Researcher: The target is a YlxR domain-containing protein from Bacillaceae, possibly just one domain of it.

Target sequence: MAKKIPMRKCIITGEEKPKKELVRVVRDPDNTVFVDRSGKKNGRGAYLTDSDDVFLQAKAKDSLSRHLKVNISSDDYDRLIEERRGVKHER

Starting nanobody, numbered sequentially along the chain: EVQLVESGGGLVQAGGSLRLFCAASGFTFDVLYDAWLRQAPGKRREWVALIFDSGRTFYADSVKDRFTISRDNAKNTVSLQMNSLKPEDTAIYFCARIDRNGDKLWGQGTQVTVSS

Here is the predicted structure of the unmutated complex.
Amino acid sequence: MAKKIPMRKCIITGEEKPKKELVRVVRDPDNTVFVDRSGKKNGRGAYLTDSDDVFLQAKAKDSLSRHLKVNISSDDYDRLIEERRGVKHER
Amino acid sequence: EVQLVESGGGLVQAGGSLRLFCAASGFTFDVLYDAWLRQAPGKRREWVALIFDSGRTFYADSVKDRFTISRDNAKNTVSLQMNSLKPEDTAIYFCARIDRNGDKLWGQGTQVTVSS
Repeated sequence: MAKKIPMRKCIITGEEKPKKELVRVVRDPDNTVFVDRSGKKNGRGAYLTDSDDVFLQAKAKDSLSRHLKVNISSDDYDRLIEERRGVKHER
Repeated sequence: EVQLVESGGGLVQAGGSLRLFCAASGFTFDVLYDAWLRQAPGKRREWVALIFDSGRTFYADSVKDRFTISRDNAKNTVSLQMNSLKPEDTAIYFCARIDRNGDKLWGQGTQVTVSS
């Protein structure tokens, strides 16, 4: 029997993917929003496909504000995109 | 072990200027970005300014053209120049450091009070 891998849905594409193939964006208890590749940071999270295209779609639609229940500015999206590119994948 | 220590806070008149400093003690490898955040009474903590290892900077709309974040790698410090201060800028200001593993380190905060 194959090992079960945790699956999550991308809030933009609606596709279910292994959690490790997605990027979690989290709002922590102090209301700061950041990229969480570990999946272990405390807070309300949303999962997005690990691509520039999906993050740019999230920016265009302001999807994260709704999912995280916090106002997210255009500059916040640009910061999150830069953070996604820079934070290393876990192996 | 790395620690961040903020300094430079205090009381200043509206329209004035203040420069905050964040000193990192110890070694931090793989820093992705440093940031300044602030928290006013009764409000949530908000991003104010960020500077990435590439030198790219980001600012909140409320502080654009008034605040400047900069980094001195030789001194292992990050600073926030705050000009044209308004009473609305009154808050506890925190520096933060995020590495490429996504680990976040916070300072203890420094109070900035802007009087009219």

Modeller: Every structure and binding effect here is a computed prediction, and nothing has been measured.

Researcher: The first step is L32Q in CDR1, where the binder's Leu32 rests against target Gly86. Is that positive, negative or null for affinity?

Modeller: Negative, in the prediction, so the starting design remains the parent. The variant has no reliable pose. Polar glutamine may suit that patch of backbone less well than leucine.

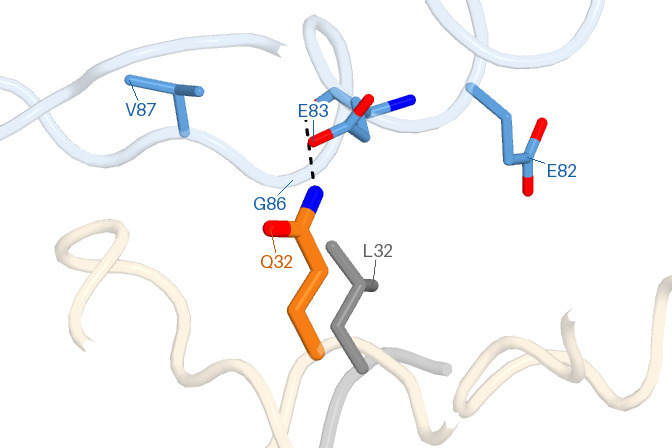
L32Q near target Glu83 and Gly86, with the old side chain gray, the new one orange and target residues blue. Dashes in these pictures mark polar contacts in a single prediction; the text follows the consensus of the predictions, so the two can differ.

Researcher: Asp30, also in CDR1, forms a salt bridge with target Lys88. Does D30V make the association less stable?

Modeller: No, predicted stability is about the same, and the parent stays. Valine makes no lasting target contact, suggesting that the bridge contributes little.

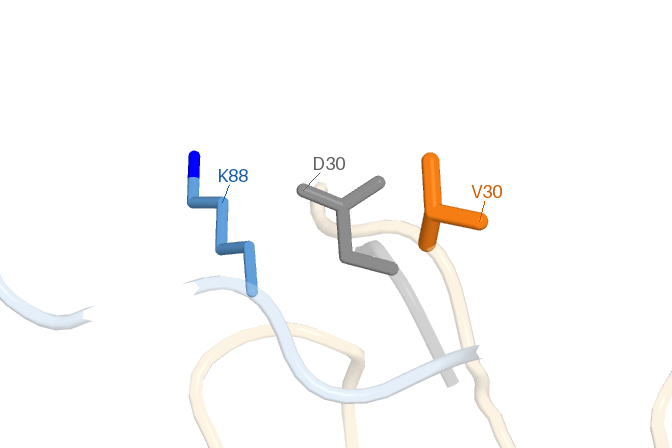
D30V beside target Lys88.

Researcher: Tyr33 in CDR1 packs against and hydrogen-bonds to target Glu83, while Gly102 in CDR3 grazes target Lys41 and Val87. Do Y33L and G102N together reduce binding?

Modeller: Yes, predicted binding falls, and both are discarded. No dependable pose emerges. Leucine lacks tyrosine's ring and hydroxyl, but either swap could be responsible.

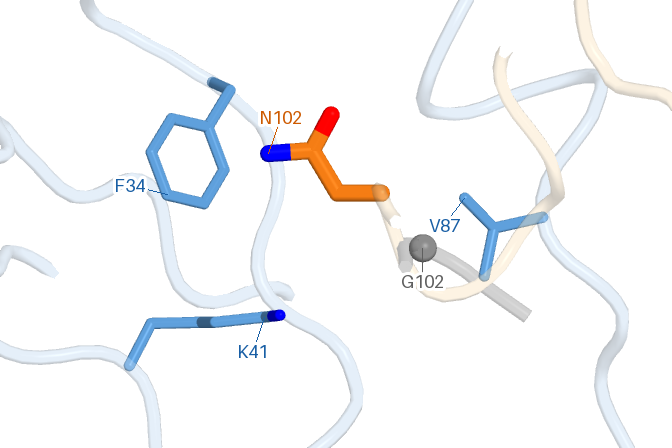
G102N near target Phe34, Lys41 and Val87.

Researcher: In CDR2, Phe58 lies against target Asp78 and Arg79, and Tyr59 brushes target Asp75. How do you rate F58Y with Y59F?

Modeller: Null for predicted affinity, so neither is kept. Tyr58 preserves the packing and hydrogen-bonds to the backbone of target Asp75, while Phe59 has no stable contact. Elsewhere, binder Asp30 and Arg100 lose bonds to target Lys88, so gains and losses may cancel.

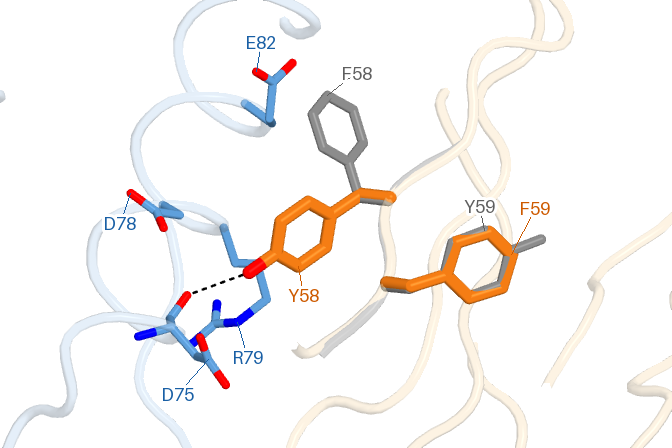
F58Y and Y59F near target Asp75, Asp78 and Arg79, with the old binder laid onto the new pose.

Researcher: Asn101 in CDR3 only skims target Val87 and Lys88. Does N101Y destabilize the complex?

Modeller: No, the modelled association becomes more stable, and this is the new parent. Tyr101 packs against target Lys88, Glu90 and Arg91, and binder Asp99 gains a salt bridge to Arg91, though Tyr33 loses its hydrogen bond. The ring probably gives those long target side chains a broad surface to lie on.

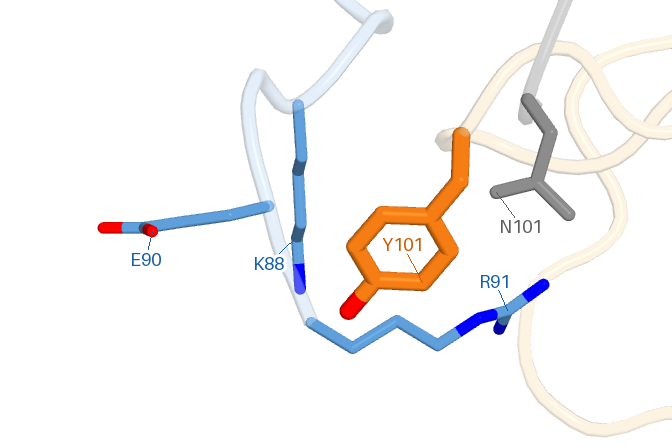
N101Y with target Lys88, Glu90 and Arg91.

Researcher: Tyr33 still leans on target Glu83. Arg100 in CDR3 packs against target Gly86 and Lys88 and hydrogen-bonds to their backbone. Does Y33R with R100Q reduce binding?

Modeller: Yes, the predicted loss is large, so the parent stands. With no trustworthy pose, I cannot apportion blame. Arginine near a glutamate sounds attractive, but may not replace a ring's packing.

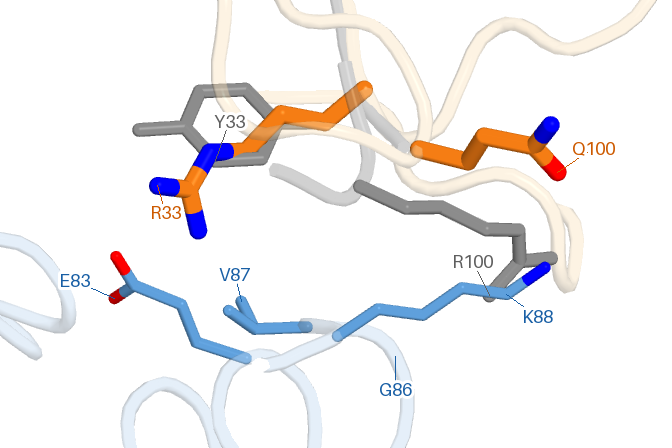
Y33R and R100Q laid onto the parent's pose, near target Glu83, Gly86 and Lys88.

Researcher: Ser54 in CDR2 hydrogen-bonds to target Glu82, and Gly102 has no regular partner. How do you rate S54N with G102H?

Modeller: Positive, most likely, by the prediction, and both carry forward. Asn54 keeps the bond. His102 packs against target Phe34 and makes a backbone hydrogen bond to target Lys41, while binder Asp103 regains a salt bridge with that lysine. Filling space beside an aromatic ring plausibly helps, although the swaps are not separated here.

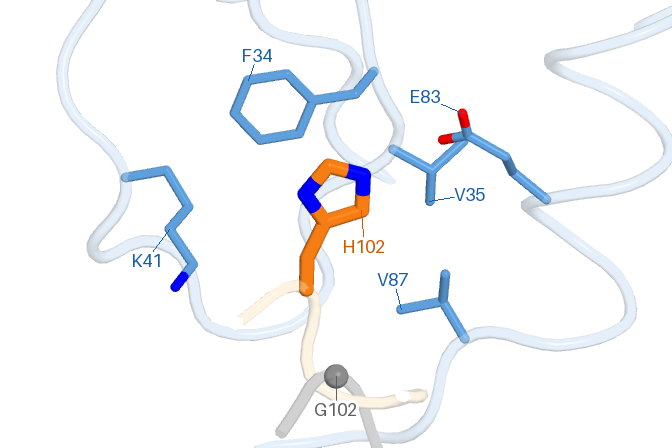
G102H near target Phe34, Val35 and Lys41.

Researcher: Val31 in CDR1 has no steady contact. Arg100 bonds to the backbone of target Gly86 and Lys88, with its positive charge close to the lysine's. Do V31A and R100Y make the association less stable?

Modeller: No, it is predicted to become more stable, and both join the parent. Ala31 has no steady contact either. Tyr100 packs against target Arg37, Gly86, Val87 and Lys88 and hydrogen-bonds to Arg37. Binder Tyr101 trades target Glu90 and Arg91 for Arg37 and Ser38, and hydrogen-bonds to Lys88. A neutral ring may suit this positive patch better than arginine, though V31A could also contribute.

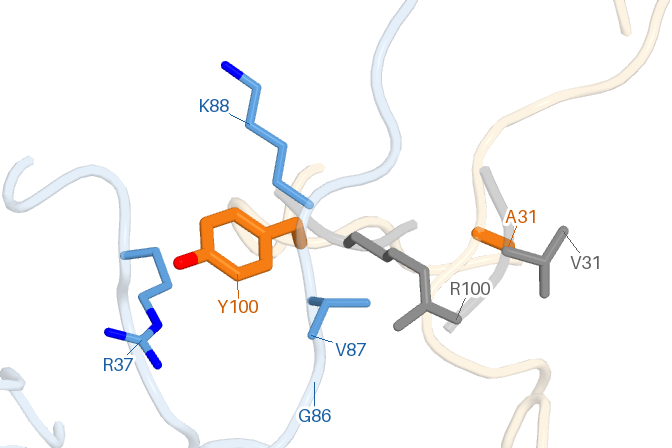
R100Y and V31A, with target Arg37, Gly86, Val87 and Lys88.

Researcher: Asp34 in CDR1 makes no lasting target contact, and Asn54 bonds to target Glu82. Does D34M with N54S reduce binding?

Modeller: No, predicted binding increases, and this becomes the parent. The restored Ser54 keeps the bond, and Met34 has no steady target contact. Binder Leu32 now packs against target Glu83, while binder Arg56 loses its salt bridge to Glu82. These contacts do not explain the gain; methionine might support the neighbouring loops indirectly.

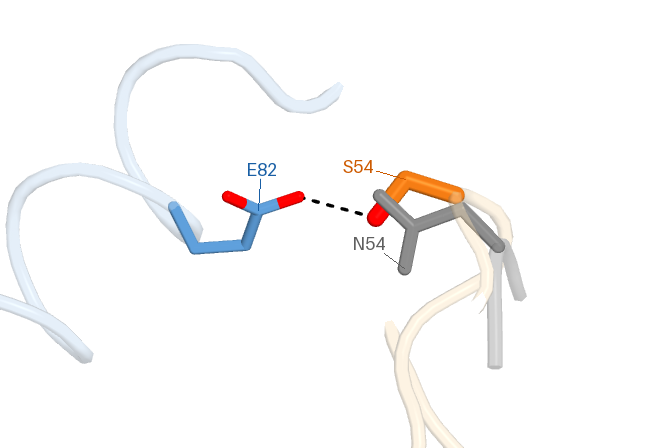
N54S beside target Glu82.

Researcher: Asp53 in CDR2 just reaches target His89, and His102 sits against target Phe34. Your rating for D53N with H102G?

Modeller: Strongly negative for predicted affinity, so both are dropped. The pose shifts, Asn53 has no stable contact, and Gly102 merely grazes target Lys41 and Val87. Binder Tyr100 also loses its bond to target Arg37. Removing the histidine ring is a plausible cause, but D53N may share the blame.

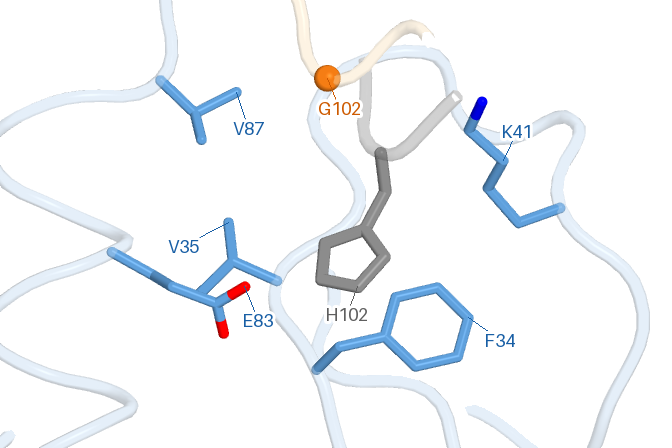
H102G near target Phe34, Lys41 and Val87.

Researcher: Tyr101 packs against target Arg37, Ser38 and Lys88, and hydrogen-bonds to the lysine. Does Y101S destabilize the association?

Modeller: Yes, the modelled complex is far less stable, and the parent stays. Ser101 only brushes target Lys41, and the binder shifts, losing the bond from Ser54 to target Glu82. A hydroxyl on so short a side chain apparently cannot stand in for tyrosine's reach and surface.

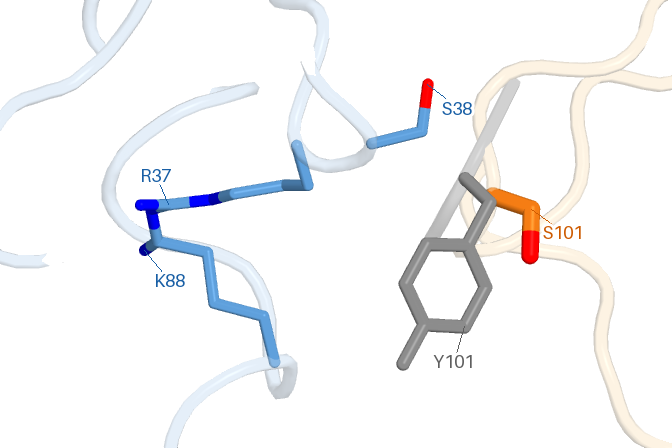
Y101S with target Arg37, Ser38 and Lys88.

Researcher: Leu32 rests on target Glu83, and His102 on target Phe34. Do L32Y and H102G reduce binding?

Modeller: Yes, sharply in the prediction, so neither is kept. There is no credible pose. Both pairs containing H102G fare badly, which suggests the histidine matters and leaves the effect of Tyr32 unknown.

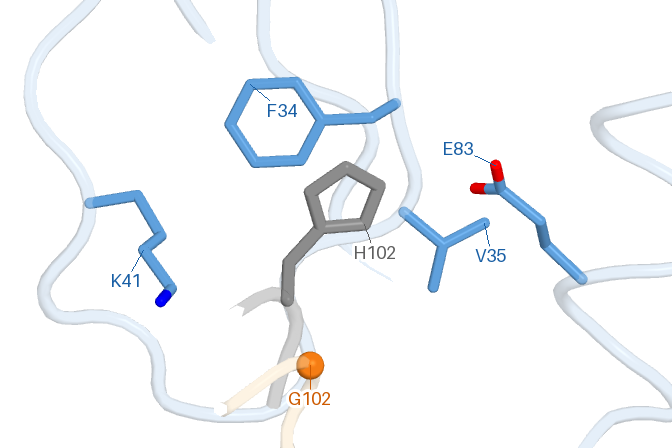
H102G near target Phe34, Lys41 and Glu83.

Researcher: Tyr33 packs against target Glu83, and Phe58 against target Asp78 and Arg79. Is Y33K with F58D positive, negative or null?

Modeller: Heavily negative, as predicted affinity goes, and the parent is unchanged. The pose is unresolved. Both rings give way to charged groups, and Asp58 might be repelled by target Asp78, but neither effect is isolated.

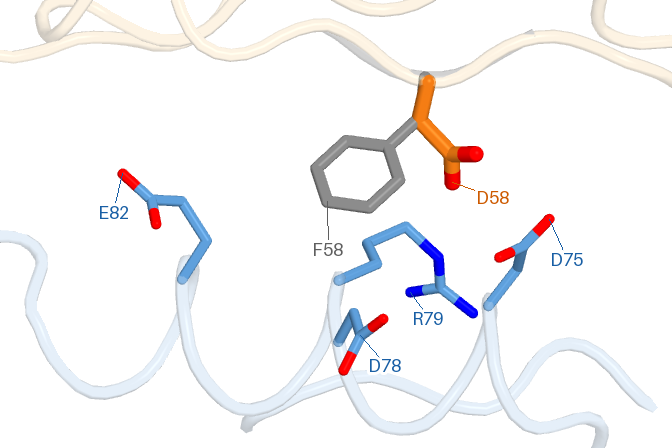
F58D laid onto the parent's pose, near target Asp78 and Arg79.

Researcher: Phe52 in CDR2 lies across target Arg79, Glu82 and Glu83, and Asp103 in CDR3 pairs with target Lys41. Does F52H with D103Y make the association less stable?

Modeller: Yes, much less stable in the prediction, so both are discarded. No convincing pose remains. Histidine may cover the helix less well than phenylalanine, and tyrosine cannot form the salt bridge; either could matter.

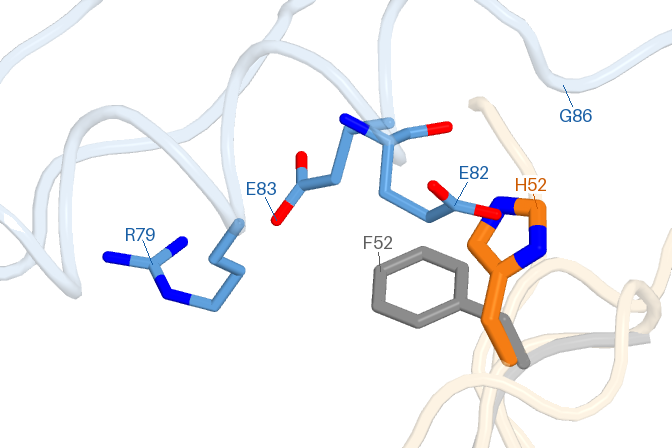
F52H laid onto the parent's pose, near target Arg79, Glu82 and Glu83.

Researcher: Y101F removes only the hydroxyl from the tyrosine that contacts target Arg37, Ser38 and Lys88. Does it reduce binding?

Modeller: Yes, predicted binding is weaker, so Tyr101 stays. Phe101 packs against target Lys88, Glu90 and Arg91 without the hydrogen bond, and binder Tyr100 loses hold of target Arg37. The loss is milder than with serine, suggesting that the ring supplies packing and the hydroxyl helps position it.

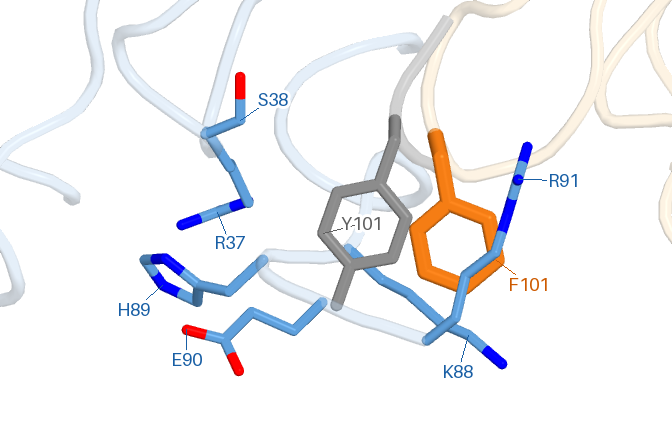
Y101F among target Arg37, Lys88, Glu90 and Arg91.

Researcher: Ser54 hydrogen-bonds to target Glu82. How do you rate S54Y?

Modeller: Negative for predicted affinity, so serine stays. Tyr54 still bonds to Glu82, and binder Arg56 recovers its salt bridge there, but binder Phe52 loses contact with target Arg79. The extra bulk may disturb neighbouring packing in a way that serine and asparagine do not.

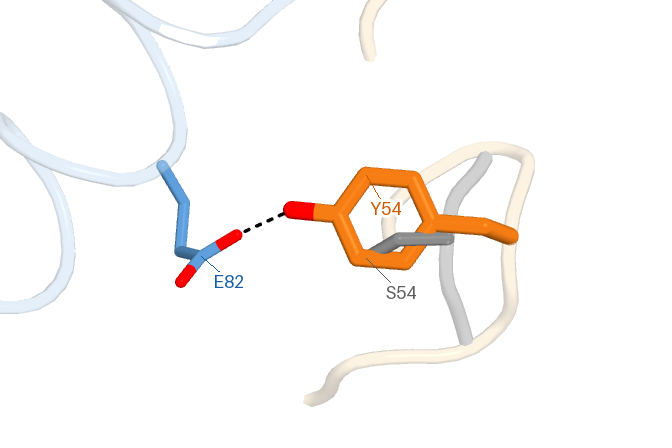
S54Y beside target Glu82.

Researcher: Arg56 in CDR2 packs against target Glu82. Tyr100 bonds to target Arg37 and packs against it, Gly86, Val87 and Lys88. Do R56N and Y100F destabilize the complex?

Modeller: Yes, predicted stability drops steeply, and the parent holds. No pose is reliable enough to show whether the shorter, uncharged Asn56 or the missing hydroxyl is responsible.

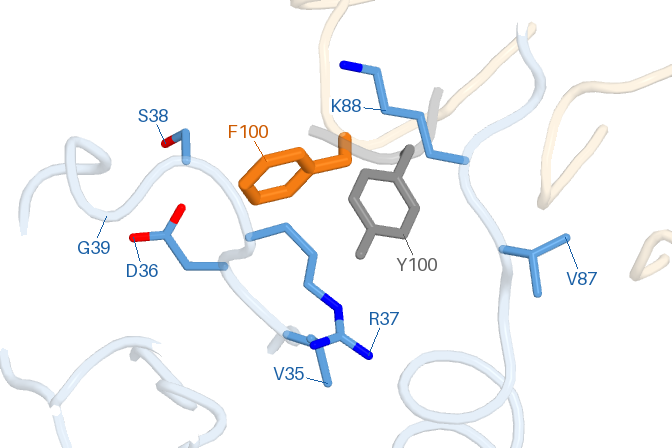
Y100F laid onto the parent's pose, near target Arg37, Val87 and Lys88.

Researcher: Ser54 bonds to target Glu82, and Tyr101 spans target Arg37, Ser38 and Lys88. Does S54G with Y101T reduce binding?

Modeller: Yes, the computed loss is large, and neither carries forward. The binder has no dependable placement. Threonine probably shares serine's lack of reach at 101, though glycine also removes the bonding side chain at 54.

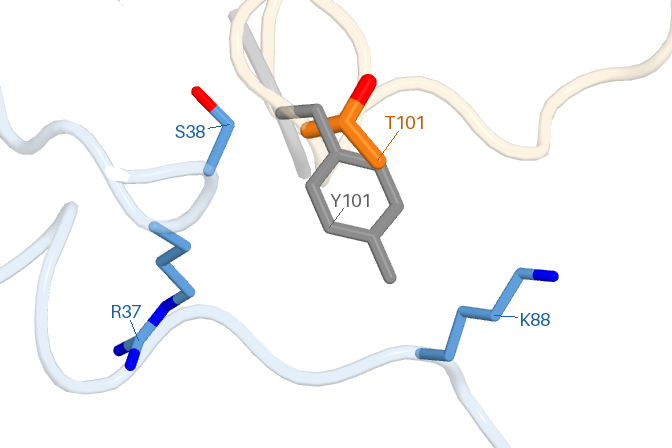
Y101T near target Arg37, Ser38 and Lys88.

Researcher: How do you rate Y100F alone, given that Tyr100 packs into the target's loops and hydrogen-bonds to its Arg37?

Modeller: Null, most likely, for predicted affinity, so the parent stays. Phe100 loses the hydrogen bond but still packs against target Arg37, Gly86, Val87 and Lys88. The ring seems to be what counts here. That points to R56N, alone or in combination, as the cause of the earlier drop.

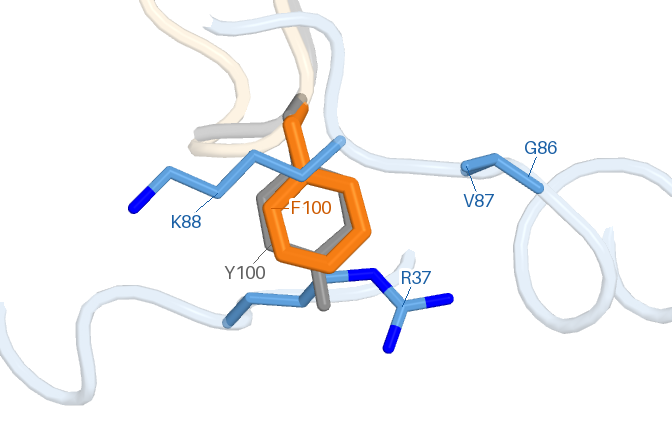
Y100F with target Arg37, Gly86, Val87 and Lys88.

Researcher: Which design is best overall?

Modeller: The one carrying V31A, D34M, R100Y, N101Y and G102H, with position 54 back to serine. Its predicted binding is far better than the starting design's, with moderate confidence in the interface.

Final sequence: EVQLVESGGGLVQAGGSLRLFCAASGFTFDALYMAWLRQAPGKRREWVALIFDSGRTFYADSVKDRFTISRDNAKNTVSLQMNSLKPEDTAIYFCARIDYYHDKLWGQGTQVTVSS

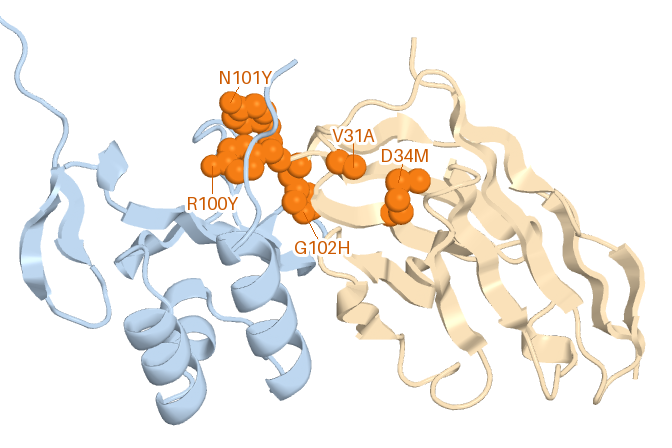
The final complex, with the target pale blue, the binder pale orange and side chains that differ from the start as orange spheres.

Researcher: What does this target want from a binder?

Modeller: The predictions favor CDR3 rings against the target loops bearing Arg37 and Lys88. Binder position 101 has the clearest preference, for tyrosine with both ring and hydroxyl, while 100 accepts tyrosine or phenylalanine. Histidine at 102 against target Phe34 and aspartate at 103 beside target Lys41 also appear useful, though that evidence comes from paired swaps.

Along the target helix from Asp78 to Glu83, the favored design presents Leu32, Tyr33, Phe52 and Phe58, with a small hydrogen-bonding residue at 54 and arginine at 56. Tyrosine seems tolerated at 58. Ala31 and Met34 come along without steady target contacts, and their separate contributions are unknown.

The predictions argue against small polar residues at 101, glutamine at 32 and tyrosine at 54. Less directly, they discourage glycine at 102 and trading the helix-facing rings for charged side chains, even where an opposite charge lies nearby.